The target is an Inovirus Gp2 family protein from Pseudoalteromonas, possibly a single domain of it: MPSQLVQKLKDKYGVEVHYQKLSEESYIALEIMNFPSGYYYDIIKATLKQLDVMLCKFSKVLVLRLDLRLEQYSKDNKVVSQFINSIQKKIKNTYGEFAYIWVREQNKADKQHYHIAYFFNGHKIIHPSKVISLIQAGWFKASAGGTLYVPEHCFYQLFINQPNFYDNFKEAVYRLSYLAKCYSKRRVSQSVKNYSSSRLEYNEGS

The starting binder is a 114-residue nanobody: QVQLVESGGGLVQAEGSLRLSCLVSGDASYVGSMGWYRQAPGKQREFVARISFLLHKTYADSVRGRFTISKDNSKKTLYLQMGSLQPEDTAVYYCRLGGDIIYWGQGTQVTVSS

Predicted starting complex, target first:
Amino acid sequence: MPSQLVQKLKDKYGVEVHYQKLSEESYIALEIMNFPSGYYYDIIKATLKQLDVMLCKFSKVLVLRLDLRLEQYSKDNKVVSQFINSIQKKIKNTYGEFAYIWVREQNKADKQHYHIAYFFNGHKIIHPSKVISLIQAGWFKASAGGTLYVPEHCFYQLFINQPNFYDNFKEAVYRLSYLAKCYSKRRVSQSVKNYSSSRLEYNEGS
Amino acid sequence: QVQLVESGGGLVQAEGSLRLSCLVSGDASYVGSMGWYRQAPGKQREFVARISFLLHKTYADSVRGRFTISKDNSKKTLYLQMGSLQPEDTAVYYCRLGGDIIYWGQGTQVTVSS
């Protein structure tokens, strides 16, 4: 059964079902939010790729979902790019290789904001509280006083060898589908991207 | 808890074909990265092919186009279809599961005669 939060979100945003092949003979039904204005499939695809790469590397993956808020408007994404660059070494030194995706949103608000998802090695992170503090400090510095919002039920544990893995994976994908909505990703200019992600690739044999 | 058993090796003539199987046993759901490695006599074990949870397939350059990795979740089995085999493909082939925690099978011998 879905968690109480996921059911609340399904009541609010609805469900669109997508079948993802898992073998030559099996599928899972991935549920995403139903957006009347549509969604950016590239964001779903990038999210799933970075998650799949992390699951290739680690039997336990922690998904962490946060919001990055600004004090002032910016035409570009230099603040979030600077934040990512500055925090990446600190996170990697403590928690190892990780993946991320962020999206820029600004509908009718005066300022843009960012939704960000992290995918961490779940063997290194038992609970996200320490990494949240690190992210909060880094965002405050990079944004010159911006705030981190920690949503309700902000993390998901995707442990491959546990019987609830598929249920947790489906819940995480549903929650992450919020990042893909089109309505709030209005165009600032042709050169300003609505999202970016880590560029982890599947290991090549050499 | 997790056990990997390879089968399907043997002796085959050059340009021939073989299909390797790797049975995964255990109570935990098996997902994540599964793959094949091989080790020829006197050489280091080398990567052959990998398949991700979402079915992304990666191949070593030396086997691309000749080998196909796949899996069957209902049988908990990983496969390697090997075609256009050459004597250089002679090796012990190992099934591998996982990333940071690695499970290996015992290996199956593939010998390609000229």
């Amino acid at each position: 059964m879905p968690s109480q939060l996921v059911q609340k979100l399904k009541d609010k945003y609805g469900v669109e079902v997508h079948y993802q092949k898992l073998s030559e003979e099996s599928y899972i039904a991935l549920e995403i939010m139903n957006f009347p204005s549509g969604y950016y499939y590239d964001i779903i695809k990038a999210t799933l790729k970075q998650l799949d790469v992390m699951l290739c590397k680690f039997s336990k993956v922690l998904v962490l979902r946060l919001d990055l808020r600004l004090e002032q408007y910016s035409k570009d994404n230099k603040v979030v790019s600077q934040f990512i660059n500055s925090i990446q070494k600190k996170i990697k030194n403590t928690y190892g290789e990780f993946a991320y995706i962020w999206v820029r949103e600004q509908n009718k608000a005066d300022k843009q904001h960012y939704h960000i998802a992290y995918f961490f090695n779940g063997h290194k992170i038992i609970h996200p509280s320490k990494v949240i503090s690190l992210i909060q400090a880094g965002w405050f510095k990079a944004s010159a006083g911006g705030t981190l919002y920690v949503p309700e039920h902000c993390f998901y544990q995707l442990f491959i060898n546990q019987p609830n893995f598929y249920d947790n994976f489906k819940e995480a994908v549903y929650r992450l589908s919020y990042l893909a909505k089109c309505y709030s990703k209005r165009r600032v200019s042709q050169s300003v991207k609505n999202y970016s992600s880590s560029r982890l690739e599947y290991n090549e044999g050499s | 808890q997790v056990q990997l058993v390879e089968s399907g090796g043997g002796l085959v003539q050059a340009e021939g074909s073989l299909r390797l199987s790797c049975l995964v046993s255990g109570d935990a759901s098996y997902v994540g990265s599964m793959g094949w490695y091989r080790q020829a006599p006197g050489k280091q074990r080398e990567f052959v092919a990998r398949i991700s949870f979402l079915l992304h397939k990666t191949y070593a350059d030396s086997v691309r186009g000749r080998f196909t990795i796949s899996k069957d979740n209902s049988k908990k089995t990983l496969y390697l279809q090997m075609g256009s085999l050459q004597p250089e493909d002679t090796a012990v082939y190992y099934c591998r599961l996982g990333g940071d925690i690695i499970y290996w099978g015992q290996g199956t011998q593939v010998t390609v005669s000229s």

The site includes a hydrophobic patch formed by target Leu22, Leu48, Phe165, Tyr166 and Phe169, with the helix carrying Asp52 and Cys56 alongside. The binder's CDR2 lies here, while CDR1 reaches target Ile160, CDR3 meets Phe58, and the framework touches the regions around Glu24 and Glu204. Numbering is sequential along each chain, not by an antibody scheme.

All structures and binding effects here come from prediction and are plausible guesses, not measurements. Each variant is made by mutating the binder of the baseline, the best design so far, and is compared with it.

The first variant has methionine in place of Ser52 and valine in place of Leu54. It is predicted to bind far worse, and the model cannot place it reliably. In the baseline, Ser52 and the backbone of Leu54 both hydrogen-bond to target Asp52. Methionine lacks the hydroxyl, and valine has less reach toward target Leu48, so either could be responsible.

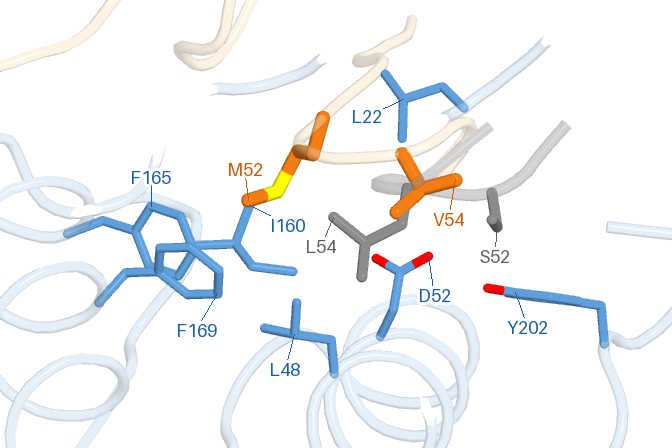
Valine 54 and methionine 52 near target Leu48, Asp52 and Tyr202, with old side chains gray, new ones orange and target residues blue. In every panel, a dashed line is a polar contact in that particular model; the description keeps to bonds found in a majority of the models.

Next come alanine in place of Ser33, glutamine in place of Ser52, isoleucine in place of Phe53 and valine in place of Leu55. This variant ranks far lower, with no dependable pose. Phe53 normally nestles against target Leu22, Phe165, Tyr166 and Phe169, an aromatic cluster that isoleucine may fill poorly.

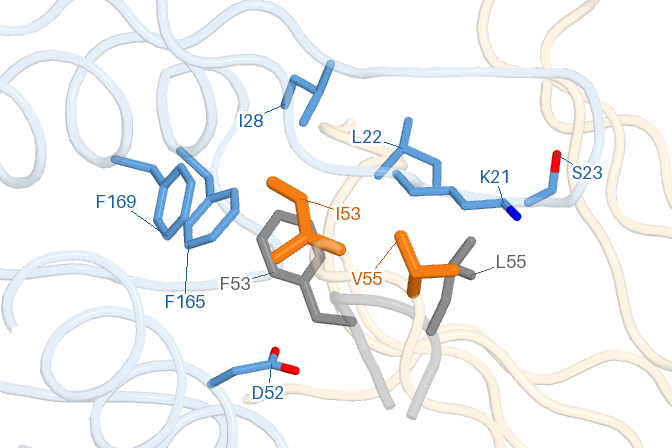
Isoleucine 53 and valine 55 with target Leu22, Phe165 and Phe169.

With arginine in place of Gly32 and tyrosine in place of Ser33, the binder comes out behind in the prediction. Arginine gains packing against target Ile160 and Phe165, and tyrosine still meets Cys56. But the pose shifts, and binder Val31, Phe53 and Leu54 each lose a contact. The added bulk seems to displace existing packing.

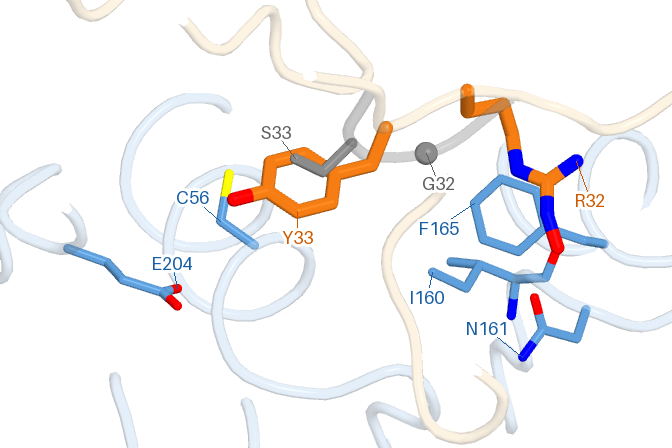
Arginine 32 and tyrosine 33 near target Cys56, Ile160 and Phe165, with the old binder laid onto the new pose.

Proline in place of Leu54, with glutamine in place of Gly98, ranks far lower and leaves the binding mode uncertain. Proline has no backbone NH, so it presumably cannot keep the hydrogen bond to target Asp52. Gly98 only grazed target Cys56, and glutamine's share in the result is unknown.

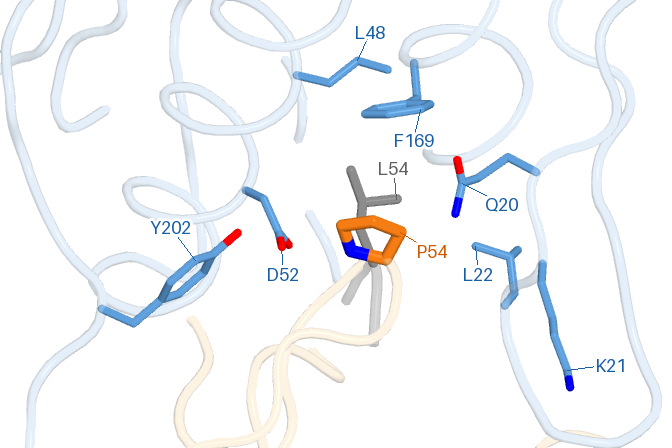
Proline 54 near target Gln20, Leu48 and Asp52, laid onto the earlier pose.

Another variant has tyrosine in place of Phe53, serine in place of Leu54, aspartate in place of Gly98 and alanine in place of Ile101. Predicted binding is much worse, again without a settled pose. Ile101 had no regular contact, but the mutations at 53 and 54 bring hydroxyls into a largely nonpolar patch, where burying them is probably costly.

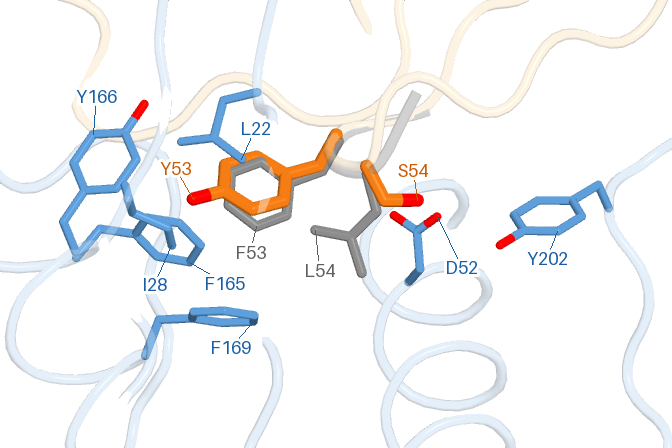
Tyrosine 53 and serine 54 among target Leu22, Phe165 and Phe169, laid onto the earlier pose.

Threonine in place of Ser52 and isoleucine in place of Leu55 leave the ranking about level. Threonine keeps the hydrogen bond to target Asp52 and adds packing against Cys56, while isoleucine retains only Leu22 of three target neighbours. Gains at binder Tyr30 accompany losses elsewhere. A small hydroxyl side chain appears sufficient at 52, but the baseline stays.

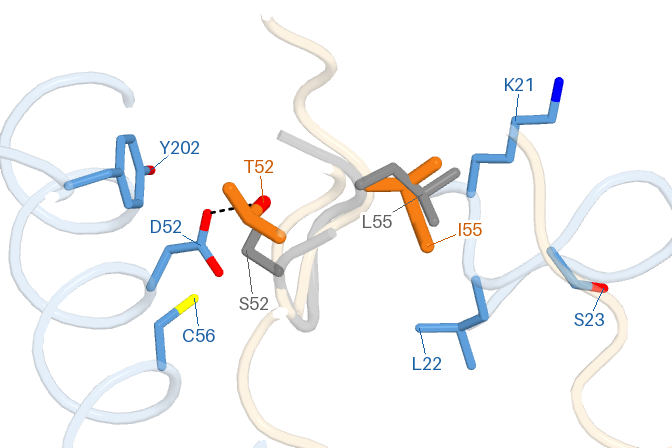
Threonine 52 and isoleucine 55 with target Leu22, Asp52 and Cys56.

Now consider threonine in place of Ser33, tyrosine in place of Ser52, valine in place of His56 and valine in place of Asp100. The variant falls far behind in the prediction and cannot be positioned with confidence. Asp100 hydrogen-bonded to target His123 and the Ser59 backbone, which a valine side chain cannot do. Tyrosine may also be too large for serine's space.

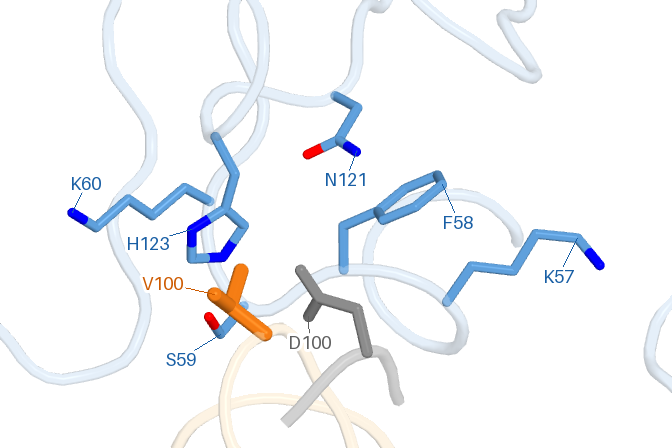
Valine 100 near target Phe58, Ser59 and His123, laid onto the earlier pose.

Leucine in place of Ser52, tryptophan in place of Phe53, lysine in place of Leu54 and valine in place of His56 together rank far lower. No reliable complex emerges. The mutations remove a hydroxyl, enlarge the buried ring, bring charge toward target Leu48 and replace the residue resting on target Tyr202. Their effects cannot be separated.

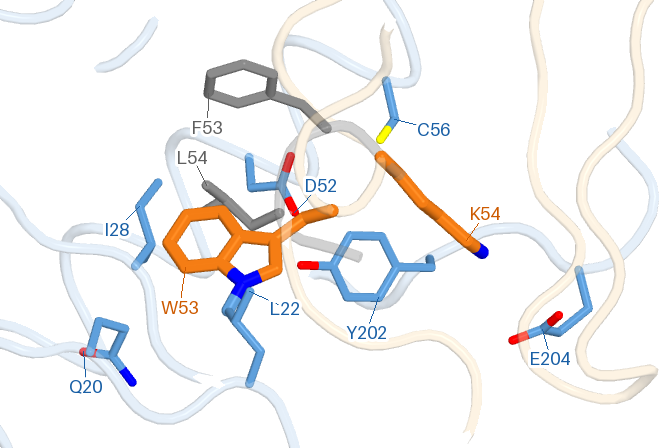
Tryptophan 53 and lysine 54 with target Gln20, Leu22 and Asp52.

With asparagine in place of Val31 and alanine in place of Gly99, the binder is predicted to bind better. Asparagine keeps valine's packing against target Ile160, Phe165 and Tyr166, and adds hydrogen bonds to Tyr166 and the Ile160 backbone. An amide plausibly suits this edge of the patch because polar partners are within reach. Alanine rests on target Lys57 and Phe58, where glycine made little contact. Both mutations enter the baseline.

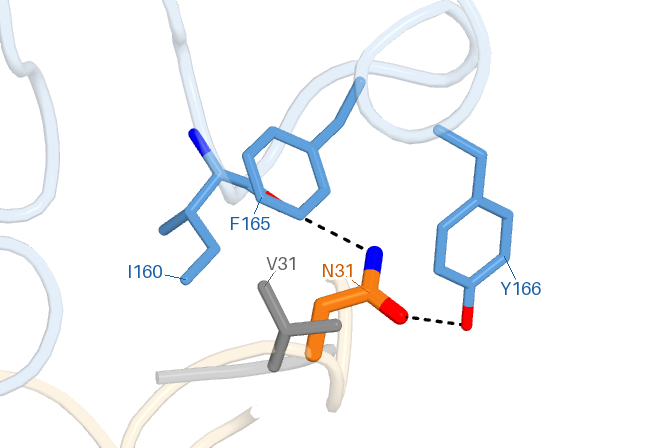
Asparagine 31 beside target Ile160, Phe165 and Tyr166.

The next variant has glutamine in place of Asn31, tyrosine in place of Phe53, valine in place of Leu54 and phenylalanine in place of Tyr59. It ranks far lower. Glutamine loses both of asparagine's hydrogen bonds, tyrosine loses target Leu22, and valine loses Gln20, Leu48 and its backbone bonds. Position 59 was hardly in contact. Even conservative mutations seem able to spoil a close fit.

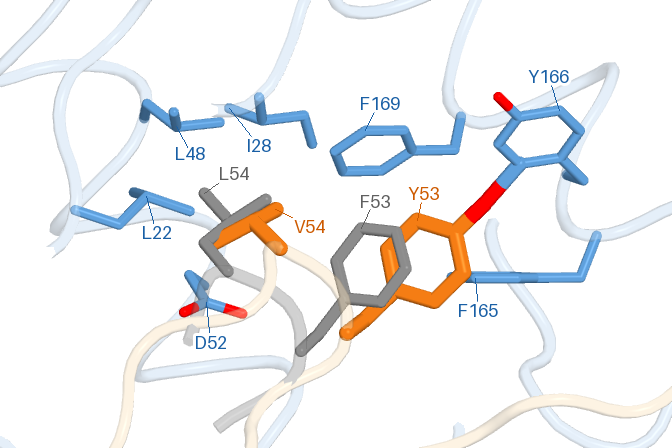
Valine 54 and tyrosine 53 with target Leu22, Leu48, Asp52 and Phe169.

Phenylalanine in place of Ser33, with arginine in place of Phe53, comes out far behind in the prediction, with an unresolved pose. Arginine would bring a charge into the target's aromatic cluster, and the new ring at 33 may crowd target Cys56.

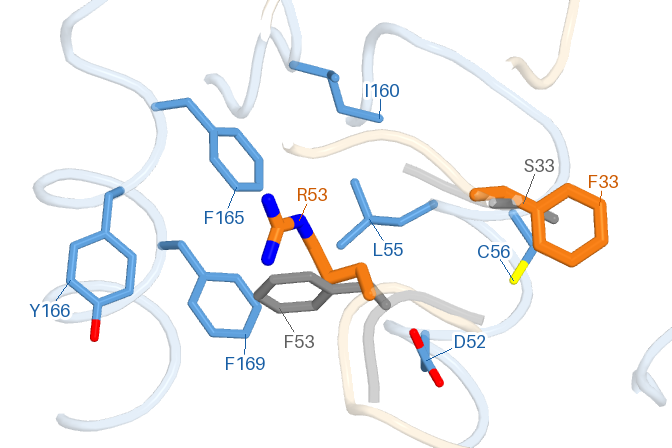
Arginine 53 and phenylalanine 33 with target Cys56, Phe165 and Phe169.

Take glycine in place of both Asn31 and Ser33, histidine in place of Arg50 and aspartate in place of Ser52. This combination is predicted to bind far worse, and its placement is unreliable. The glycines give up side-chain contacts, histidine may not reach the target Asn203 backbone as arginine did, and aspartate would face the like charge of target Asp52.

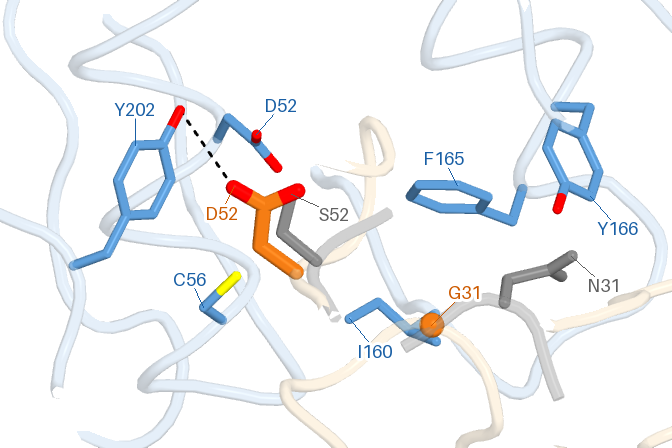
Glycine 31 and aspartate 52 near target Asp52, Ile160 and Tyr166.

Glutamate in place of Ser33 and serine in place of Tyr59 make little difference to the ranking. Position 33 still touches target Cys56, and 59 still only brushes Glu204, although binder Asn31 loses target Tyr166. Position 33 apparently need not be tiny. Neither mutation is kept.

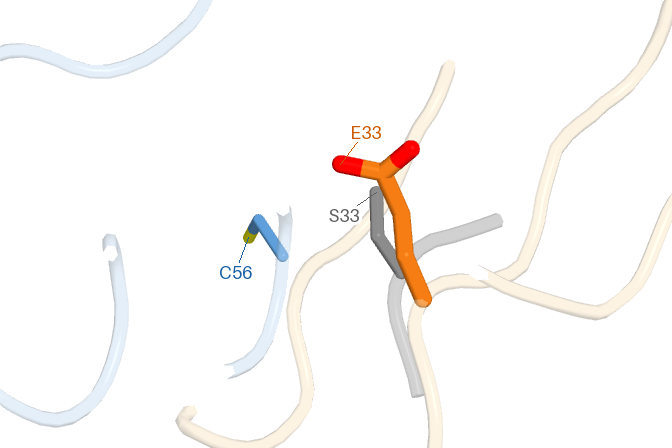
Glutamate 33 beside target Cys56.

Asparagine in place of Ser29, with glycine in place of Ile101, also ranks about even. Asparagine lies against target Asn161 as serine did, and position 101 remains without a lasting contact. Binder Asn31 loses its hold on target Ile160, and the baseline is unchanged.

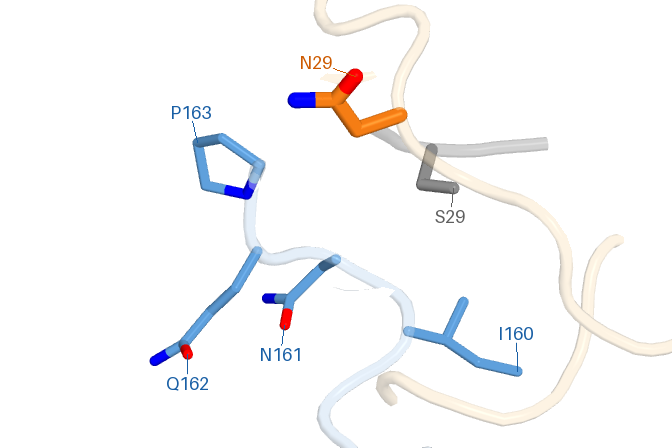
Asparagine 29 near target Ile160, Asn161 and Gln162.

A further variant has arginine in place of both Ser29 and Gly32, threonine in place of Ser33 and leucine in place of Arg50. It ranks much lower. Arg32 gains a hydrogen bond to target Asn161, but Arg29 no longer packs there, and binder Asn31 loses target Ile160 and Phe165. Leucine forfeits the bond to the target Asn203 backbone. Long side chains may be unsettling CDR1.

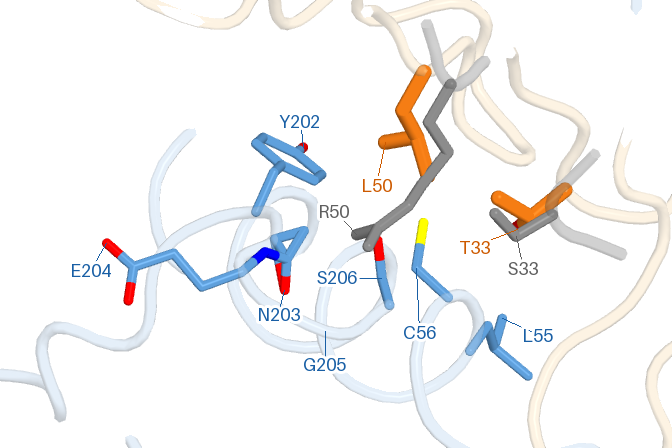
Leucine 50 and threonine 33 with target Cys56, Tyr202 and Asn203.

Asparagine in place of Ser29, paired with proline in place of Ser33, comes out ahead in the prediction. Asn29 now hydrogen-bonds to the backbone of target Asn161 and Gln162, while proline keeps the Cys56 contact. Asn29 made neither bond when paired with Gly101, so proline may help by stiffening CDR1, though its effect is not isolated. The pair joins the baseline.

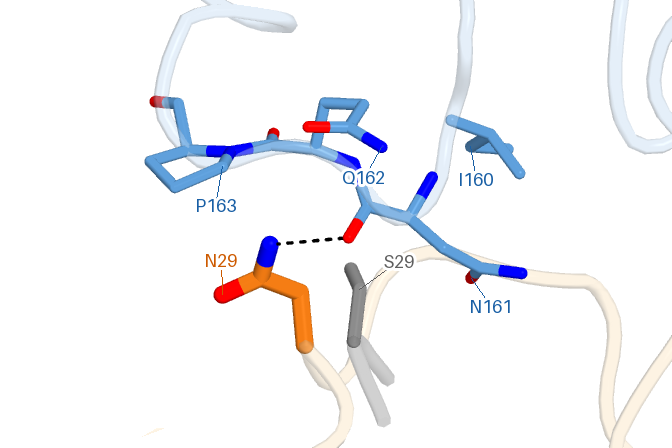
Asparagine 29 with target Asn161, Gln162 and Pro163.

With valine in place of Ala99 and isoleucine in place of Asp100, predicted binding is far worse. Valine touches the same target residues as alanine. Isoleucine, however, loses the hydrogen bonds to target Ser59 and His123 and the packing against Phe58, which makes it the likelier cause.

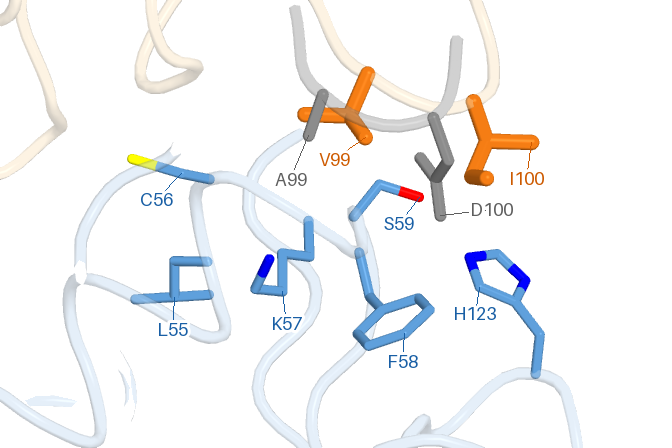
Valine 99 and isoleucine 100 near target Phe58, Ser59 and His123.

Next are valine in place of Ala28, alanine in place of Gly32, glycine in place of Leu55 and leucine in place of Gly98. This variant ranks higher, and all four mutations are kept. Leucine spans target Cys56, Lys57, Phe58 and Ser59, where glycine had no steady contact. Alanine settles against target Ile160, and binder Asn29 gains a hydrogen bond to Tyr166. Val28 only skims the target, and Gly55 gives up packing on Leu22. The new nonpolar contacts plausibly outweigh the losses, but no single mutation can be credited.

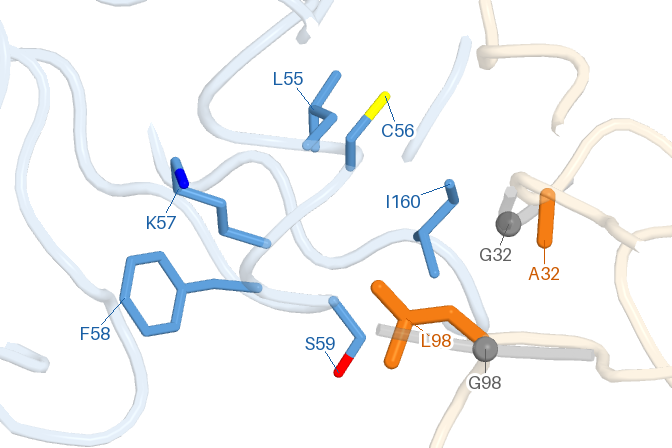
Leucine 98 and alanine 32 with target Cys56, Phe58 and Ile160.

That variant is the best design overall. It ranks far above the start and has a confidently predicted interface: QVQLVESGGGLVQAEGSLRLSCLVSGDVNYNAPMGWYRQAPGKQREFVARISFLGHKTYADSVRGRFTISKDNSKKTLYLQMGSLQPEDTAVYYCRLLADIIYWGQGTQVTVSS

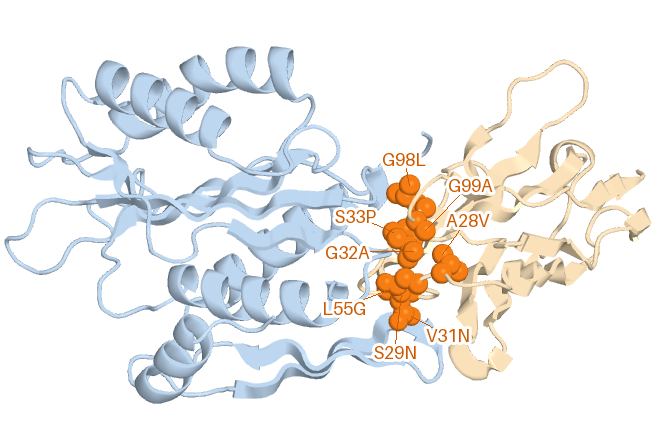
The final complex, with the target pale blue, the binder pale orange and the side chains that differ from the start as orange spheres.

For this target, the predictions favor a CDR2 core of Phe53 and Leu54 in the hydrophobic patch, with serine or threonine at binder position 52 bonding to target Asp52. Every variant that alters 53 or 54, or puts anything else at 52, ranks far lower, though always alongside other mutations. Position 55 is more forgiving.

In CDR1, they favor asparagines at 29 and 31 for the polar groups around target Ile160 and Tyr166, a small alanine at 32, and proline at 33 against target Cys56. In CDR3, they favor leucine at 98 and alanine at 99 along the target's 56–59 stretch, with aspartate retained at 100. Binder Arg50 keeps its bond to the target Asn203 backbone, and Arg64 its salt bridge with Glu204. The predictions argue against polar or charged replacements in the 53–54 core, arginine at 32, aromatic rings at 33 and hydrophobic residues at 100.